# Reading the interface of a minibinder for a DUF4145 protein

The target, a DUF4145 domain-containing protein from Brevundimonas vesicularis: MQLTALSKEGYSVPNGKWTLAEFWPAASAPRVPEFLPQTVERSFVQGETNLGLHDHDEAAATMFRRALDLALKDRFPDLKGDLNKKIIKLAQDHVIPQSLADWAHEVRVIGNDGAHDLEGCTHEDAVAARDFVDAVLRYLFSLPGMIEARRLAD

The starting 66-residue minibinder: QFYRLRLRRDGRSVLAWVPMLPGIRSPRLIFLLAVAAADADPKGDAEVELPDGSSIEVDVEEVDDQ

The two are predicted to dock like this:
């Protein structure tokens, strides 16, 4: 059974080529990534709220994109360019995996040319933005924060 | 202790074993790390760099269809 089930489970595949067939054991994490700056968290939560509302997909995508933009400005204040260029640079500098940068190109509201026009944003577009931004925020903030928190508890 | 994922691409399957570490609990993050490893050459292990400059080893094994 080959699933595009990743979209049904809220997963997006980088560049659209890999699919998840099996995953064990079950994993779960808080719906909102942990250890975020307050402004980033608020924007992400606004994205999730709008995603849950009928006909609010453009607003949701806007909030998810804003959360990522704020996150990169907070973490890398000297990084220049639009969102897409920042992601490419971070991958070139080995700050994030290249697969994350490849994924960005597959997400319409994040991808090339910084298409700032969100007209025609579908629910699928908004979900893809959520999934991508969720992964990036967890990689950049939640993972390091949890590792540091565990170290201090020791 | 590892998360085991089966990934498929163009009729080929790989198994990926992602270590259970603090902060690696999100299915989306786990999937991302597994894909990063699978895109690396499948030589039996792949090193995926974390933001603090450290790395984790994700074992990748090409398998027949199931």

The binder's first strand pairs with the target strand running from Thr19 to Trp24. Its first helix lies between that strand and target helices bearing Leu100, Trp103, Asp131, Asp134 and Tyr139. All structures and outcomes here come from computation, with none measured in the laboratory. Mutations are always in the binder, and each round builds on, and is compared with, the running best.

## Round 1: p.Ile30Ala + p.Ser54Arg + p.Asp59Arg

What follows from a smaller helix residue and two arginines in the fourth strand?

Predicted affinity increases, and all three mutations are kept. Ala30 still packs against target Phe23, Arg54 reaches target Ile147 where serine had no steady contact, and position 59 stays out of the interface. Binder Phe31 also gains target Trp18 and Thr19. No single mutation can be credited.

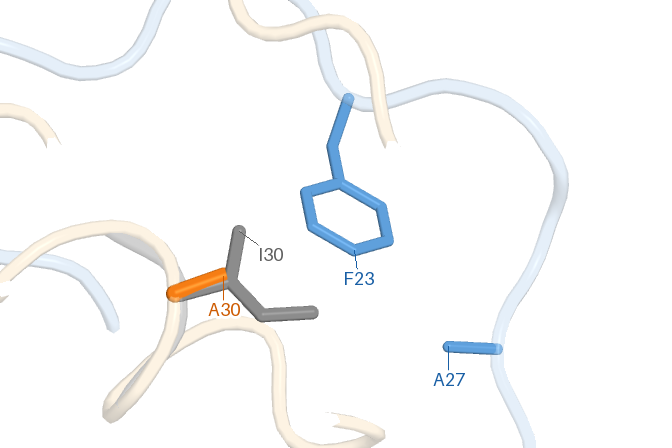
p.Ile30Ala beside target Phe23 and Ala27, with the old side chain gray, the new one orange and target residues blue. In every panel, a dashed line is a polar contact in that particular model; the text counts only contacts that most of the models share.

## Round 2: p.Gly23Pro + p.Leu32Met + p.Asp39Thr

How does a loop proline fare alongside two helix changes?

Predicted affinity decreases sharply, so the set is dropped. Pro23 settles against target Leu143, Met146 and Ile147, and Met32 adds target Tyr139, but Thr39 loses aspartate's hydrogen bond to target Trp18. That loss, or strain from proline, may outweigh the added packing.

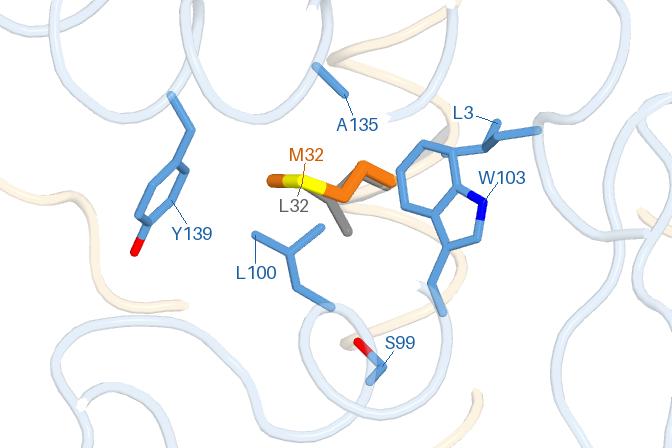
p.Leu32Met among target Leu100, Trp103 and Tyr139.

## Round 3: p.Arg6Lys + p.Pro51Ala

Can the first and third strands take these substitutions?

The variant is far less likely to bind, by the model, and has no reliable placement. Arg6 had formed a salt bridge with target Glu22, while Pro51 rested on target Tyr139 and Pro144. Lysine preserves the charge, so arginine's shape or proline's ring may be what is missed.

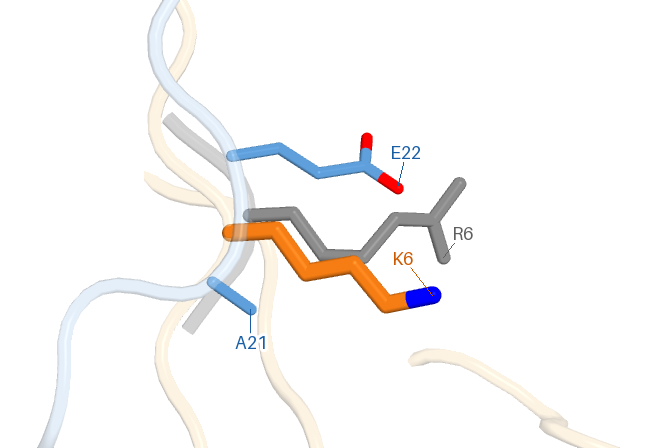
p.Arg6Lys beside target Ala21 and Glu22.

## Round 4: p.Arg25Gln

What if a loop arginine loses its charge?

Predicted affinity decreases, and Arg25 stays. Both side chains only graze the target loop around Ser28 and Ala29, so the contacts offer no clear explanation.

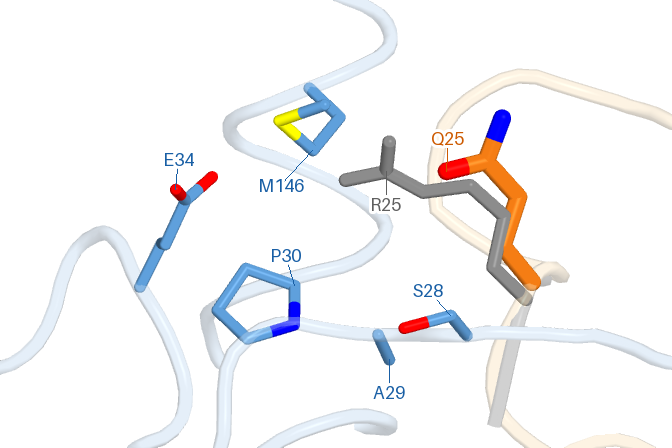
p.Arg25Gln near target Ser28, Ala29 and Pro30.

## Round 5: p.Glu49Arg + p.Arg54Tyr

What comes of a charge reversal in the third strand and a ring in the fourth?

The pair is more likely to bind, by the model, and joins the running best. Position 49 keeps its backbone hydrogen bond to target Tyr139, and Tyr54 takes over the packing on target Ile147. Binder Asp52 gains a salt bridge with target Arg75. That bridge, or a ring suiting the nonpolar isoleucine, could account for the gain.

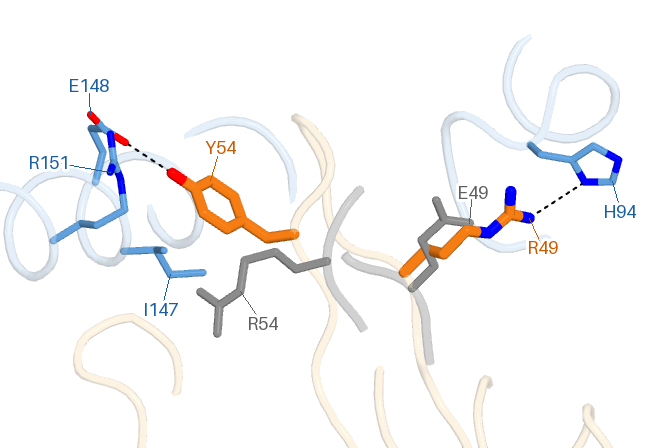
p.Glu49Arg + p.Arg54Tyr with target His94, Ile147, Glu148 and Arg151.

## Round 6: p.Leu32Ile + p.Arg49Leu

How do a leucine isomer in the helix and a nonpolar residue at 49 compare?

Predicted affinity is essentially unchanged, and neither is adopted. Ile32 holds target Leu100 and Trp103 while trading Tyr139 for Pro97. Leu49 retains the hydrogen bond to target Tyr139, as expected of a bond made by the backbone.

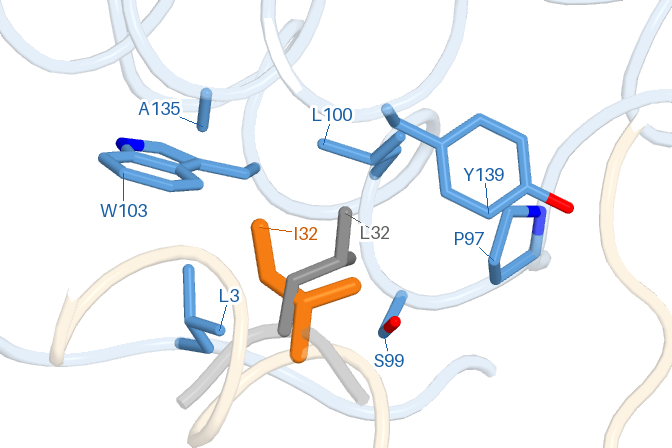
p.Leu32Ile among target Pro97, Leu100, Trp103 and Tyr139.

## Round 7: p.Arg28Lys + p.Leu32Asn + p.Arg49His

What happens with lysine and asparagine in the helix and histidine in the third strand?

Predicted affinity decreases steeply, and no dependable complex emerges. Arg28 had bridged target Asp131 and Asp134 and hydrogen-bonded to Tyr11, a network lysine may not reproduce. Polar Asn32 also seems ill suited to the hydrophobic patch leucine filled, although the effects cannot be separated.

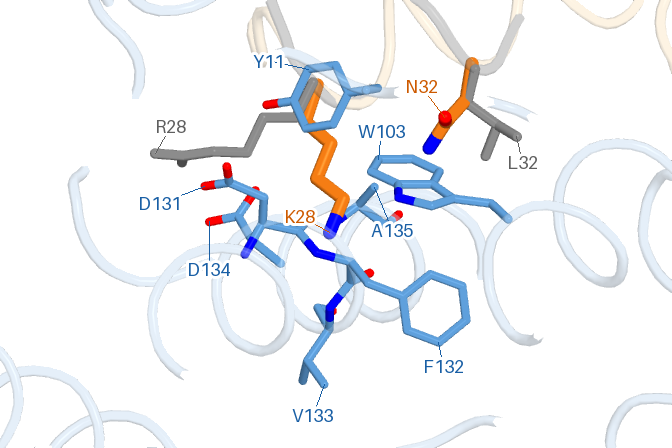
p.Arg28Lys + p.Leu32Asn laid onto the earlier design's pose, near target Trp103, Asp131 and Asp134.

## Round 8: p.Arg4Phe + p.Arg6Glu + p.Leu32Phe

How do two phenylalanines and a first-strand charge reversal perform?

This design is less likely to bind, by the model, and is set aside. Backbone pairing survives at positions 4 and 6, and Phe32 adds target Pro97. However, Glu6 faces target Glu22 with a like charge in place of a salt bridge, a plausible cost.

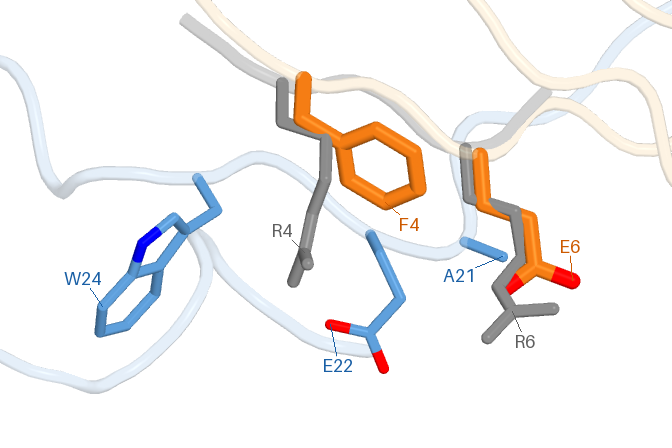
p.Arg4Phe + p.Arg6Glu along target Ala21, Glu22 and Trp24.

## Round 9: p.Arg28Glu + p.Tyr54Ser

What is the effect of an acid at helix position 28 and serine back at 54?

A large decrease in predicted affinity follows. Glu28 gives up arginine's salt bridges and probably repels target Asp131 and Asp134. Ser54 no longer reaches target Ile147, and the bridge from binder Asp52 to target Arg75 disappears, so both regions may contribute.

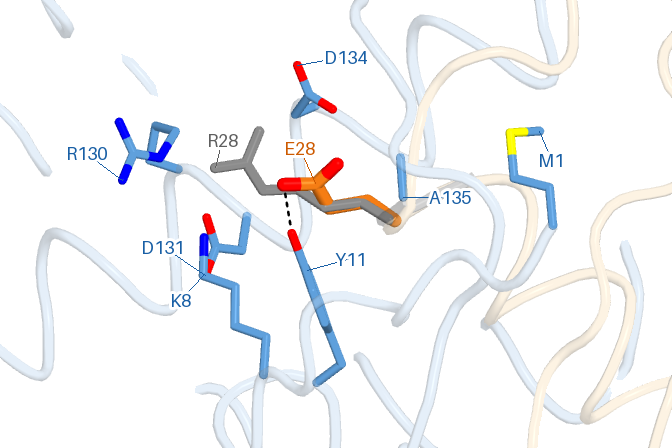
p.Arg28Glu near target Tyr11, Arg130, Asp131 and Asp134.

## Round 10: p.Arg4His + p.Leu29Val + p.Ala30Gly

What if two helix neighbours shrink while position 4 becomes histidine?

Predicted affinity decreases. His4 adds packing on target Trp24, but Val29 loses target Tyr139 and Leu143, and Gly30 scarcely meets target Phe23. Thinner hydrophobic packing is a likely cause, and glycine may also loosen the helix.

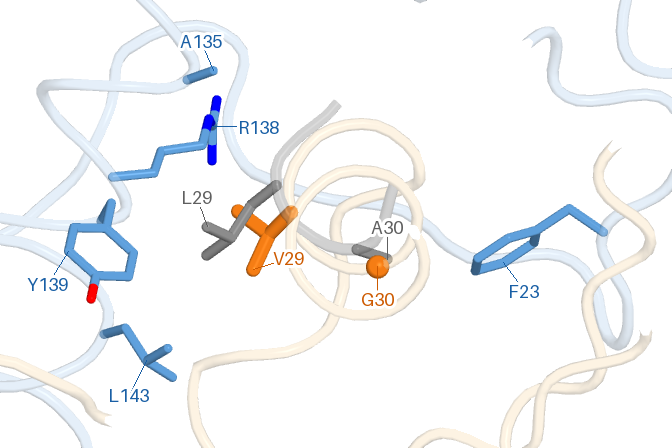
p.Leu29Val + p.Ala30Gly with target Phe23, Arg138, Tyr139 and Leu143.

## Round 11: p.Tyr3His + p.Leu5Ile

How does the first strand respond to histidine and isoleucine?

By the model, the variant is less likely to bind. Both residues still touch target Phe23, but His3 lacks tyrosine's contacts with target Pro25 and Ala27, and Ile5 lets go of target Leu20. This round cannot show which change matters.

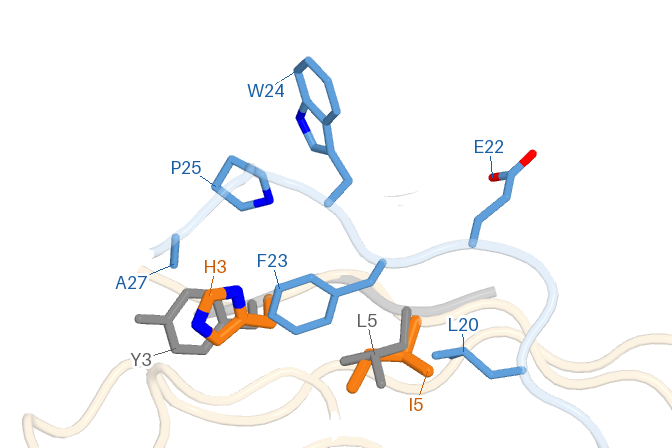
p.Tyr3His + p.Leu5Ile beside target Leu20, Phe23, Pro25 and Ala27.

## Round 12: p.Arg25Tyr + p.Leu29Ile + p.Leu33Asp

What results from a loop tyrosine and the replacement of two helix leucines?

Predicted affinity decreases greatly, leaving the binder's position uncertain. In the running best, Arg25 hydrogen-bonds to the backbone of target Ser28, and both leucines lie against target Tyr139. Burying charged Asp33 beside that ring is one possible cause.

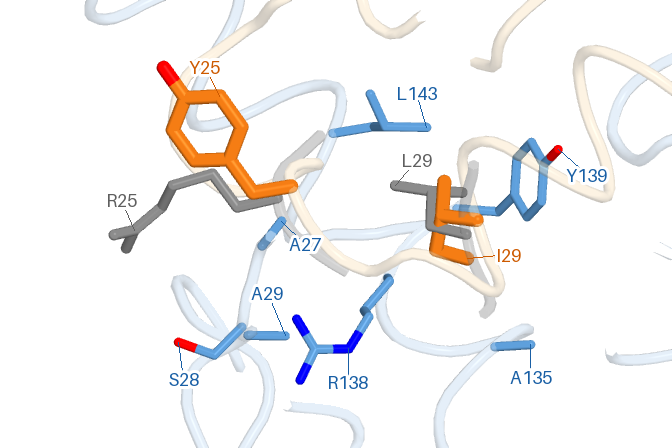
p.Arg25Tyr + p.Leu29Ile near target Ser28, Ala29, Arg138 and Tyr139.

## Round 13: p.Leu32Trp

How does tryptophan compare with leucine in mid-helix?

It is much less likely to bind, by the model, which finds no convincing arrangement. Leu32 fits among target Leu100, Trp103 and Tyr139. Isoleucine, methionine and phenylalanine all allowed a docked complex, so the larger double ring probably exceeds the available space.

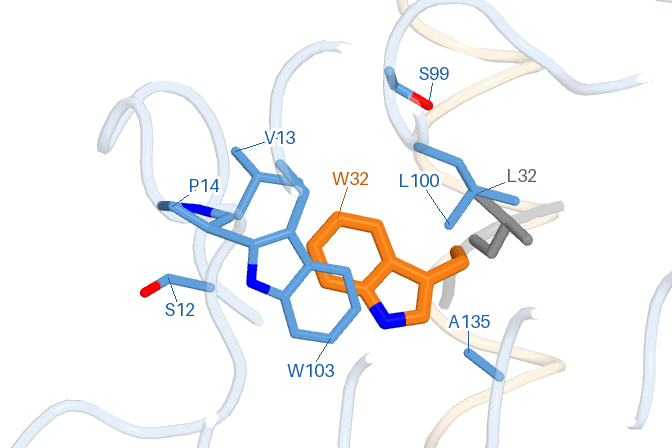
p.Leu32Trp among target Leu100, Trp103 and Ala135.

## Round 14: p.Asp39Glu + p.Asp41Asn

What about a longer acid in the helix and a neutral residue in the following loop?

Predicted affinity increases, and both are carried forward. Glu39 preserves the hydrogen bond to target Trp18, while position 41 has no steady contact either way. Better reach or reduced negative charge might help, but the contacts do not settle it.

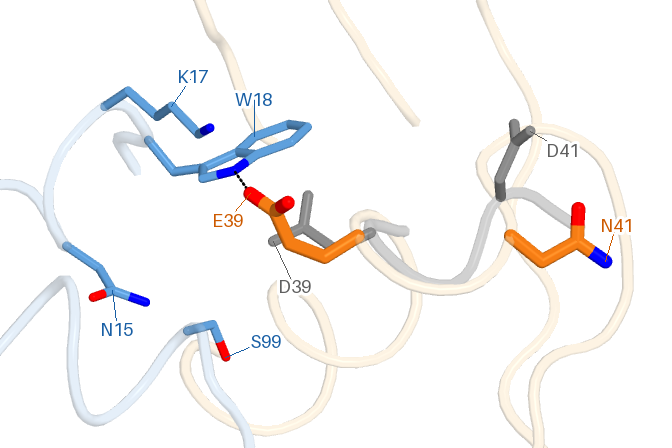
p.Asp39Glu + p.Asp41Asn near target Lys17, Trp18 and Ser99.

## Round 15: p.Pro51Leu

What does leucine do in place of the third-strand proline?

Predicted affinity decreases, so proline remains. Both residues contact target Tyr139, Leu140 and Pro144, leaving the difference unexplained by contacts. Proline may hold the backbone in a useful shape, which would also fit round 3.

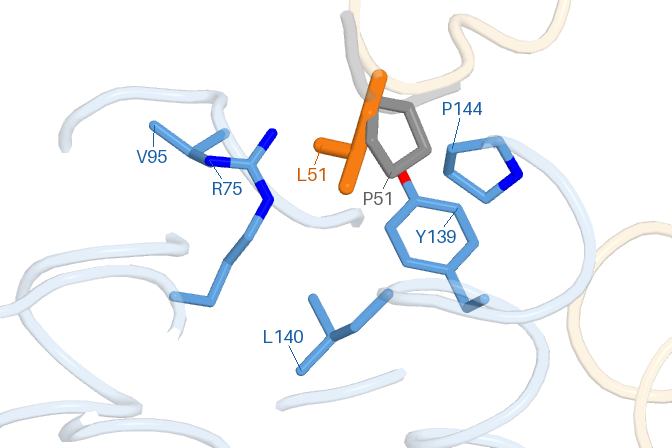
p.Pro51Leu against target Tyr139, Leu140 and Pro144.

## Round 16: p.Tyr3Val

How does valine fare at the start of the first strand?

The variant is more likely to bind, by the model, and becomes the running best. Val3 keeps target Phe23 but gives up Pro25 and Ala27, while binder Arg25 shifts to pack on target Pro25 and hydrogen-bond to the Ala26 backbone. Valine's preference for strands may help. Tyrosine's extra contacts appear dispensable, which points to histidine's polarity or Ile5 in round 11.

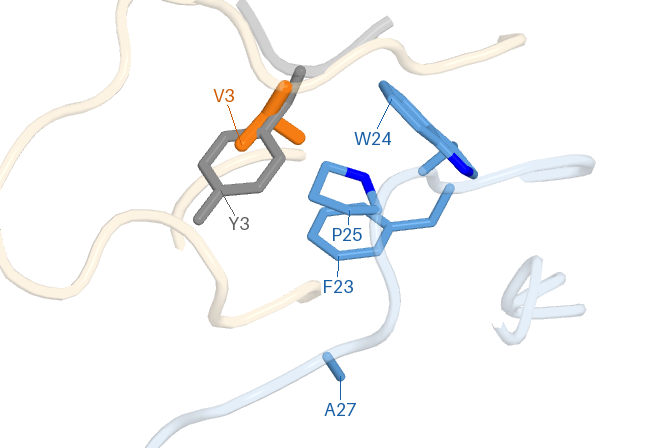
p.Tyr3Val beside target Phe23, Pro25 and Ala27.

## The resulting design

The best design overall combines p.Tyr3Val + p.Ile30Ala + p.Asp39Glu + p.Asp41Asn + p.Glu49Arg + p.Ser54Tyr + p.Asp59Arg. Its modelled interface is confident, and its predicted affinity is far above that of the start.

Its sequence: QFVRLRLRRDGRSVLAWVPMLPGIRSPRLAFLLAVAAAEANPKGDAEVRLPDGYSIEVRVEEVDDQ

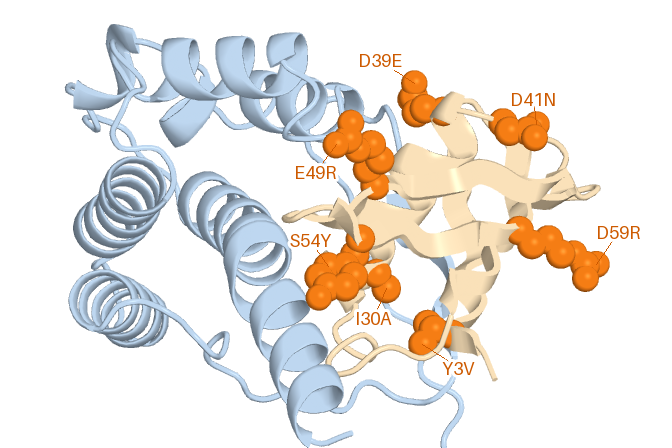
The final complex, with the target pale blue, the binder pale orange and side chains that differ from the start as orange spheres.

## What this target wants

The predictions favor a strand that pairs with target Thr19 to Trp24, with nonpolar Val3 and Leu5 against target Phe23. They favor arginine at binder position 6 for target Glu22, and at 28 for target Asp131 and Asp134.

In the helix, the preferred pattern is leucine at 29 and 33 beside target Tyr139, alanine at 30, a medium-sized aliphatic residue at 32, and a hydrogen-bond acceptor at 39 for target Trp18. Beyond it, the favored designs keep Arg25 and Pro51 and place tyrosine against target Ile147, while position 49 binds through its backbone and appears more tolerant.

The predictions argue against tryptophan at 32, glutamine at 25 and leucine at 51, each tested alone. Evidence from combined mutations also discourages acids at 6 and 28, polar residues at 32 and 33, and further trimming at 29 and 30.